Peptidylprolyl isomerases speed the slow cis-trans flip of the peptide bond before proline, and the target here was one of them, from the marine flagellate Cafeteria roenbergensis. The chain modelled may be a single domain of the full protein.

Target sequence: MREALQAAADGGARGARSEELASATEFDTGAAFSVNTTFKPKRCSGQLASPGHRVRIHYVGKFVHDSKVFASSFHTGSVPYRMVLGDPSELEAWNVGIEGMCPNERRSIVSPWNMAYGAKGNAKVGVPPKADVKFFIELVSVSERPAPGFSHLAKSRSEDL

The binder was a small helical protein of 88 residues, and this was the first working design: RSRLERLFGGIPGRRLRRIFEKLAKRIYNGLSEKSFQKYLNQLVEIVRTAKSEEERDRRVMDLLVEAFVQLEEEEAENGVQEEDEAAQ

Backbone model:
């Protein structure tokens, strides 16, 4: 319980503002999670997006606070992103918001930070701590069967909940 | 329709043009006339002013993404839309 106060005094005015700057740099807008369908084809052809299945999506992500785009599948060669739905390594906002999509359906997903990049953000994609985000998702395709090694996600629905 | 062909007929590189034709057709056909004209003017400016193919392609892709966001905002206000040109 020593000289924490003296270290702050040496930093002068800059040290004193760091706590306010940390609060001011949080990009938490208080957004609630929501999903909104913006386009849906007349007939669903094929498998709906279901846990355990591989999905291919186009996406655009932007920050809620300033509407700046921070990521898109178009910037990576316009190749759809591939993920297994329900995989805990993927964004929770995507796992929840994509489930039930029909191929060619588009949705917008507003996500609080705790369902996206979390308290630490992600410096590699330029996402600050506690950033609320909005995603625009287009489902390109869904695999007919669960991906290899992910069949347990497709079957676990009937056991636990 | 001819405006979309004039738009993409000026872009060099058949592969890049083919990618943009598919994506932009969905986007630019769905935009309001005001938004379409805004993005068309910006595209022309990018083609005129870019100093390299890398810069041009990057700026065109940024513009396409912004147009896609604008389309989704406009579709949200107009309600869910049906399948596009396959249905005529």
């Amino acid at each position: 319980m020593r000289e924490a106060l003296q270290a702050a005094a040496d930093g002068g005015a800059r040290g004193a503002r760091s706590e306010e700057l940390a609060s001011a740099t949080e990009f938490d807008t208080g957004a609630a999670f929501s999903v909104n369908t913006t386009f849906k084809p007349k007939r669903c052809s094929g498998q709906l997006a279901s846990p355990g299945h591989r999905v291919r999506i186009h996406y655009v992500g932007k920050f809620v606070h300033d509407s700046k785009v921070f990521a898109s599948s178009f910037h990576t060669g316009s190749v759809p992103y591939r993920m297994v739905l329900g995989d805990p390594s993927e964004l929770e906002a995507w796992n929840v918001g994509i489930e039930g999509m029909c191929p060619n359906e588009r949705r917008s997903i507003v996500s609080p930070w705790n369902m996206a990049y979390g308290a630490k953000g992600n410096a590699k994609v330029g996402v600050p701590p506690k950033a609320d985000v909005k995603f625009f998702i287009e489902l390109v395709s869904v695999s007919e069967r669960p991906a290899p090694g992910f069949s347990h996600l497709a079957k676990s629905r009937s056991e636990d909940l | 329709r001819s405006r979309l062909e004039r738009l993409f007929g000026g872009i060099p590189g058949r592969r890049l043009r083919r990618i943009f034709e598919k994506l932009a057709k969905r986007i630019y056909n769905g935009l309001s006339e005001k938004s379409f004209q805004k993005y068309l003017n910006q595209l022309v400016e990018i083609v005129r002013t870019a100093k390299s193919e890398e810069e041009r392609d990057r700026r065109v892709m940024d513009l396409l993404v912004e147009a896609f966001v604008q389309l989704e905002e406009e579709e949200a206000e107009n309600g869910v839309q049906e399948e596009d040109e396959a249905a005529q």

Everything said here about structure and binding was computed, not observed in an experiment.

The target's site combined a greasy patch with a charged, polar edge. V60 and F136 on strands, with F74 and H75 on a helix, offered hydrophobic and aromatic surface. Nearby lay the basic residues K62, R106 and R107, the polar T38 and S108, and one acid, E138. The binder met this surface mostly with its fifth helix. There, V65, F68 and V69 covered the greasy patch, while the acids E72, E73 and E75 faced the target's basic residues. From elsewhere in the binder, L23 touched the target's F74 and R26 paired with its E138.

The first mutant carried L23→W/E83→D, and its predicted binding was unchanged. In the binder's loop, W23 rested against the target's F74 just as L23 had. At the far end of helix 5, the slight contact of residue 83 moved from the target's F39 to K40. The larger aromatic ring probably added little because it met the same single partner.

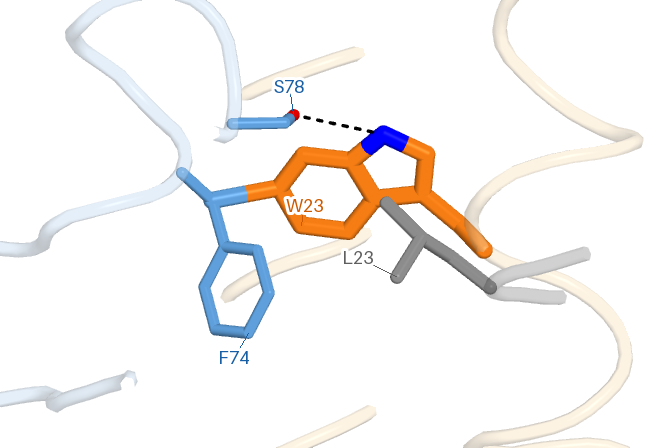
L23→W in close-up near the target's F74 and S78, with the old side chain gray, the new one orange and the target's residues blue. These views use one predicted model apiece and draw its polar contacts as dashes; the description keeps to bonds found in a majority of the models.

The next substitution, E82→F, also sat late in helix 5, and it left predicted affinity essentially where it was. E82 had no lasting contact with the target, whereas F82 lay against the target's K40. A lone contact between an aromatic ring and a charged lysine was perhaps too little to matter.

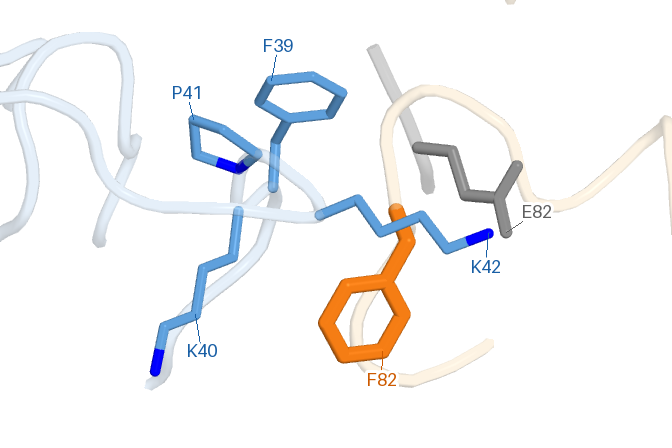
E82→F in close-up, with the target's F39, K40, P41 and K42.

E72→I, in the middle of helix 5, was predicted to strengthen binding by a large margin, and it became the working design. E72 had hydrogen-bonded to the target's T38, formed a salt bridge with R106 and touched F136. I72 gave up both polar interactions but lay against all three residues. Binder residues F68, V69 and L71 also gained contacts, although E73 lost its salt bridge with the target's K62. The likely reason is that a greasy side chain suited the surface around F136 better than a charged one.

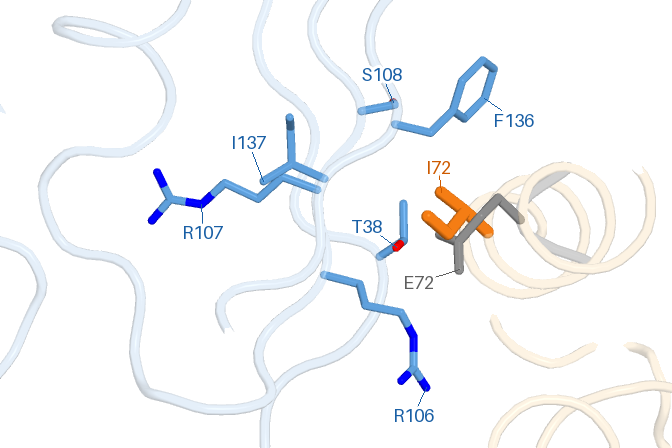
E72→I in close-up, with the target's T38, R106, R107, S108, F136 and I137.

The mutant E75→Q/A76→E, one turn further along the helix, was a far poorer predicted binder than the working design. E75 had hydrogen-bonded to the target's T38, touched F39 and paired with R106; Q75 kept only a contact with T38. E76 gained a hydrogen bond to S108 and a salt bridge with K134, yet these did not compensate. Losing the negative charge opposite R106 may have hurt, but the pair cannot show which substitution was responsible.

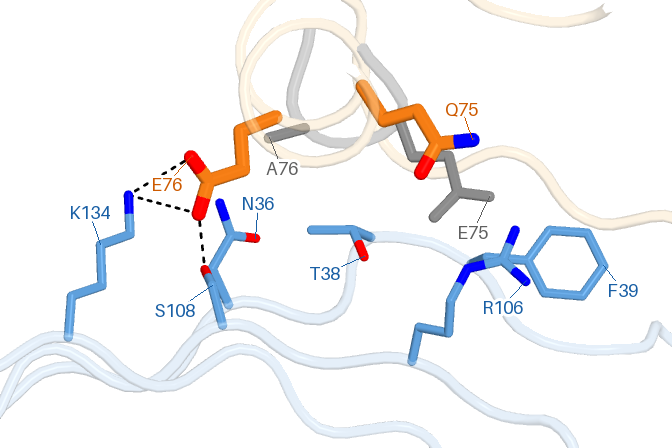
E75→Q/A76→E in close-up, with the target's N36, T38, F39, R106, S108 and K134.

I11→S/I27→V changed two residues that did not touch the target in the working design, one in a loop and one in helix 3. Predicted binding was unchanged. Neither new side chain reached the target, which fits the flat result, and the only difference nearby was that E75 lost its contact with F39.

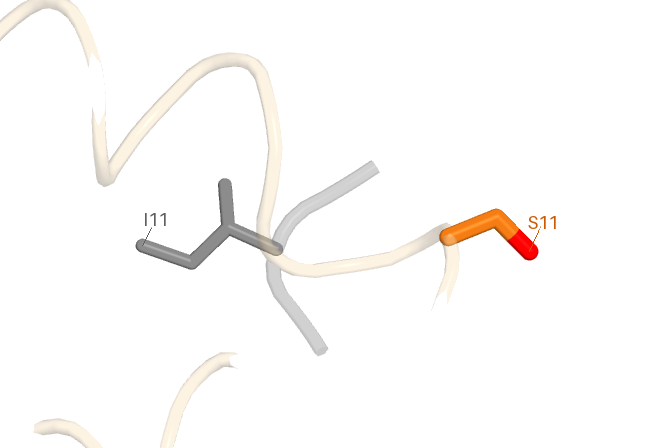
I11→S in close-up, with the old binder laid onto the new pose and no target residue close enough to draw.

Helix 5 was altered again in E75→W/A76→S, and this mutant ranked far worse. The model gave no trustworthy placement for it, so its contacts cannot be compared. Replacing an acid with a bulky, uncharged ring did remove the partner of the target's R106, a plausible part of the loss, but S76 changed at the same time.

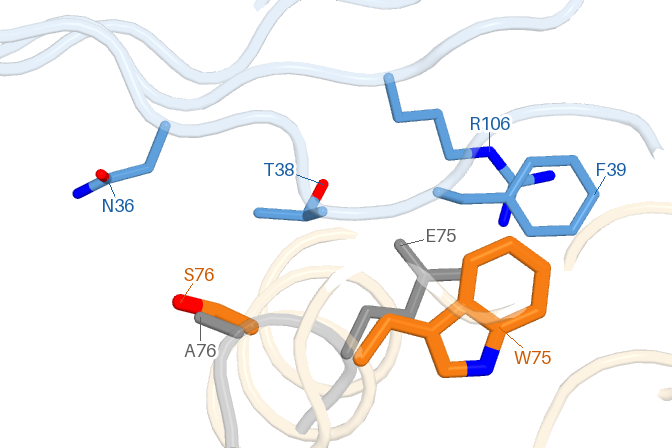
E75→W/A76→S in close-up, with the target's N36, T38, F39 and R106.

E73→M was a single substitution on the same helix, and its predicted affinity fell sharply. In the working design E73 touched the target's F136. The mutant's pose was too uncertain to read, and that one contact does not explain why methionine, itself greasy, should fare so badly.

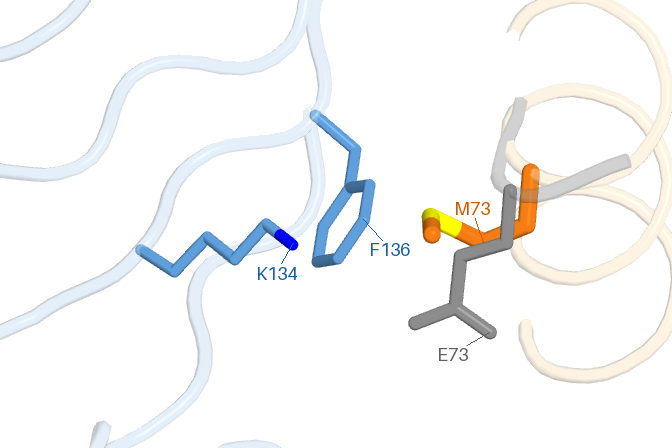
E73→M laid onto the earlier design's pose, with the target's K134 and F136.

E75→D tested residue 75 alone, keeping the charge on a shorter side chain. It ranked worse than the working design, a plain loss. D75 still paired with the target's R106 and touched T38, but the hydrogen bond to T38 and the contact with F39 were gone. The shorter acid probably could not serve all of these partners at once.

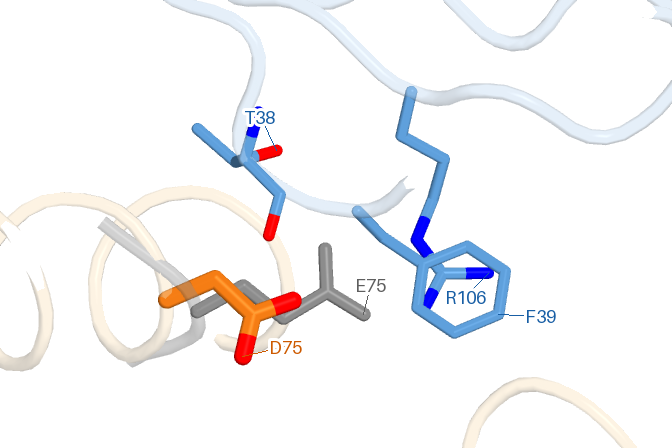
E75→D in close-up, with the target's T38, F39 and R106.

F68→H/I72→S replaced two greasy residues in the middle of the interface with more polar ones, and it was predicted to weaken binding greatly. F68 had reached the target's H58, V60, F74, F136 and E138, while I72 had covered T38, R106 and F136. No reliable pose emerged for the mutant. Added polarity against a greasy surface is a reasonable explanation, though the two effects cannot be separated.

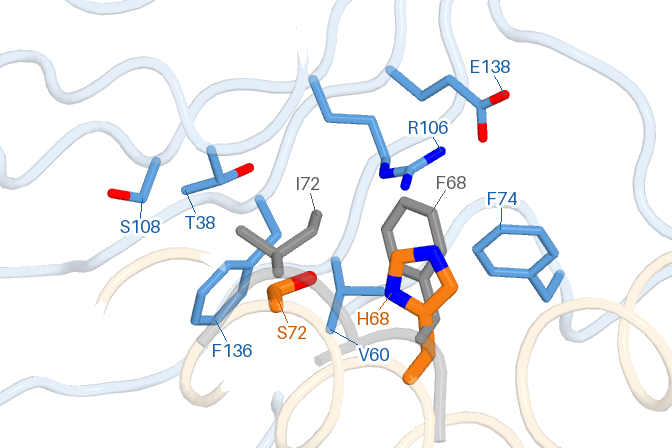
F68→H/I72→S in close-up, with the target's T38, V60, F74, R106, S108, F136 and E138.

With D62→E, near the start of the helix's contact face, predicted binding held steady. D62 had hydrogen-bonded to the target's H75, and E62 made no lasting contact at all. That hydrogen bond therefore seems to have contributed little to the prediction.

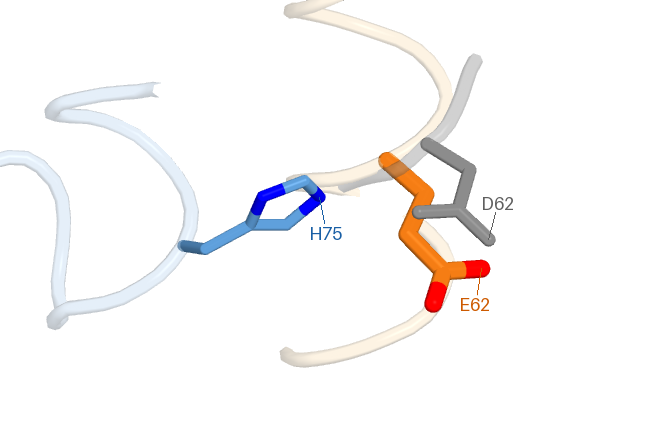
D62→E in close-up, with the target's H75.

M61→Y/I72→L scored level with the working design. Y61 made fuller contact with the target's F74 and H75 and reached G77, where M61 had made only slight contact. L72 still covered R106 and F136 but no longer T38. Leucine is as greasy as isoleucine, which may be why the swap was tolerated, although a gain at 61 could have hidden a small loss at 72.

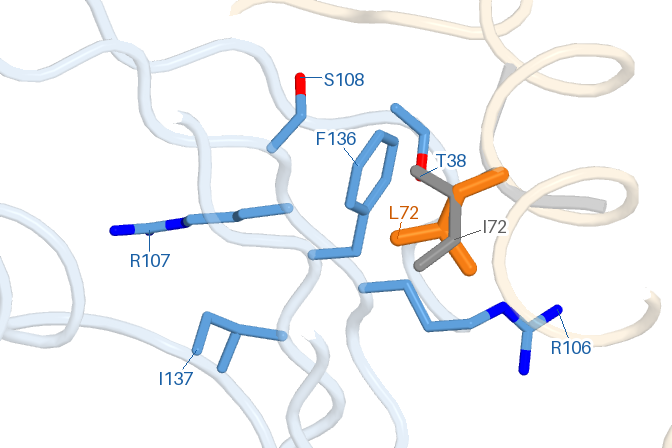
I72→L in close-up, with the target's T38, R106, R107, S108, F136 and I137.

I72→T, made alone, was a far poorer predicted binder. T72 stayed against the target's T38 and F136 but lost R106. Threonine is smaller and more polar than isoleucine, so it probably filled this greasy spot less well.

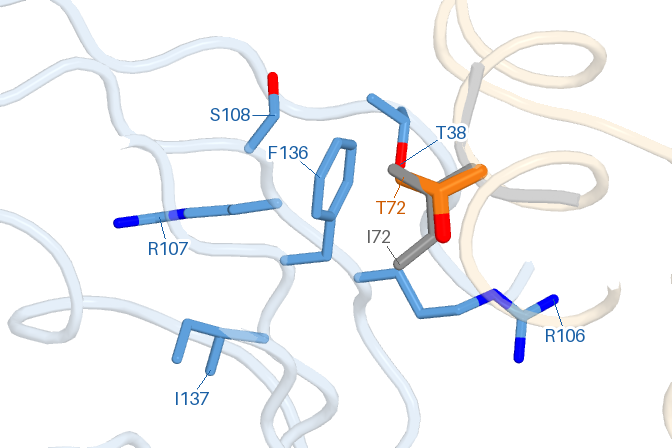
I72→T in close-up, with the target's T38, R106, R107, S108, F136 and I137.

For F68→M/L71→V, predicted affinity fell, a plain loss rather than a drastic one. M68 kept only F74 of the five target residues F68 had touched, and V71 lost its predecessor's contact with R106. The binder also shifted in its pose. K22 gained hydrogen bonds to the backbone of the target's G77 and S78, but V65 let go of V60 and V69. Loss of the broad aromatic ring may have loosened the fit, though V71 could have contributed.

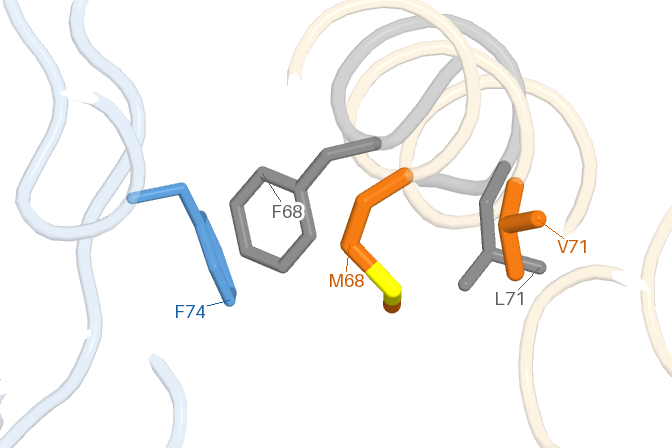
F68→M/L71→V in close-up, with the old binder laid onto the new pose and the target's F74.

Y28→F/M61→E ranked better than the working design and replaced it, so both substitutions were carried forward. Residue 28, in helix 3, touched nothing on the target before or after. E61 lay against the target's F74 and H75, where M61 had made only slight contact. L23 gained H58 and I27 gained F74, while V65 lost H75. These modest shifts do not clearly explain the improvement, and the pair does not show which substitution produced it.

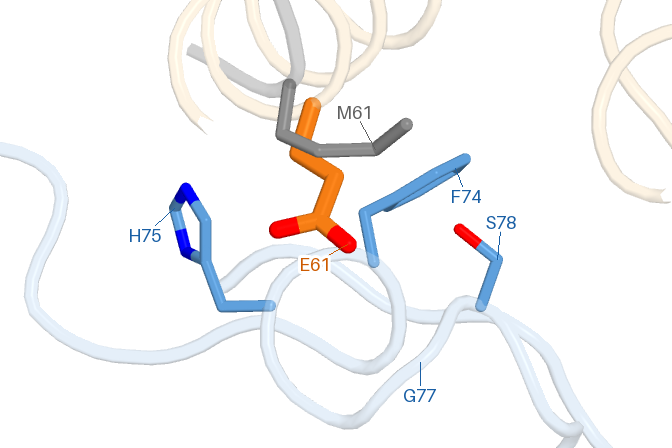
M61→E in close-up, with the target's F74, H75, G77 and S78.

F68→Y/A76→Q, tried on this updated design, ranked far worse. Y68 gained a hydrogen bond to the target's E138 but lost H58, Y59 and F136. Q76 touched N36 and T38 more fully and hydrogen-bonded to S108. L23, I27 and E61 all lost contacts. Placing a polar hydroxyl in a greasy pocket may have been costly, but Q76 could share the blame.

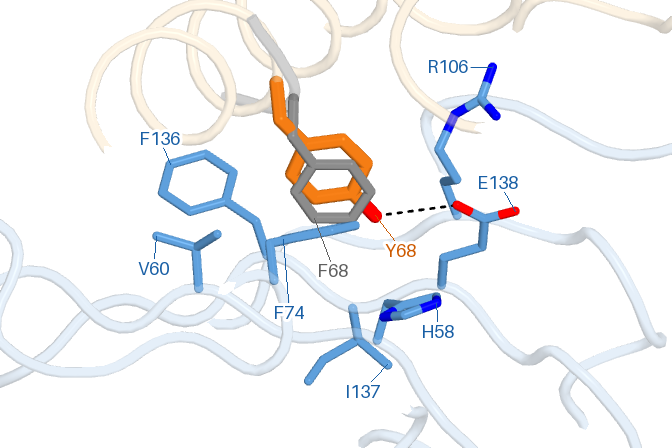
F68→Y in close-up, with the target's H58, V60, F74, R106, F136, I137 and E138.

The best design overall was therefore the start plus E72→I, Y28→F and M61→E, and it ranked far better than the start.

Final design: RSRLERLFGGIPGRRLRRIFEKLAKRIFNGLSEKSFQKYLNQLVEIVRTAKSEEERDRRVEDLLVEAFVQLIEEEAENGVQEEDEAAQ

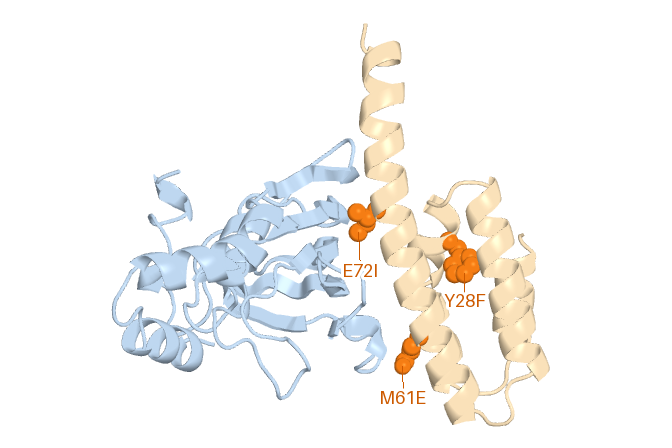
The whole final complex, with the target pale blue, the binder pale orange and the side chains that differ from the start shown as orange spheres.

The predictions favor a binder that lays one helix across this site, greasy in the middle and acidic beside it. Position 72 had the clearest preference: isoleucine far outranked glutamate and threonine, and leucine was tolerated alongside M61→Y. Position 68 appears to need phenylalanine's broad, purely greasy ring against V60, F74 and F136, since histidine, methionine and tyrosine all accompanied losses, though never alone. V65 and V69 covered the same patch but were never varied.

At position 75 the predictions favor glutamate, which has both the charge for R106 and the length to reach T38 and F39; aspartate alone was worse. Glutamate is also the safer choice at 73, for reasons the contacts leave open. Alanine at 76 is best left alone, because every mutant that replaced it lost heavily, always with a second substitution present. Glutamate at 61 came with a gain shared with Y28→F. Positions 23, 62, 82 and 83 tolerated the changes tried, so they offer more freedom. What to avoid is polarity in the greasy center, and shortening or neutralizing the acid that faces R106. New hydrogen bonds or salt bridges at the edge did not make up for losses in either place.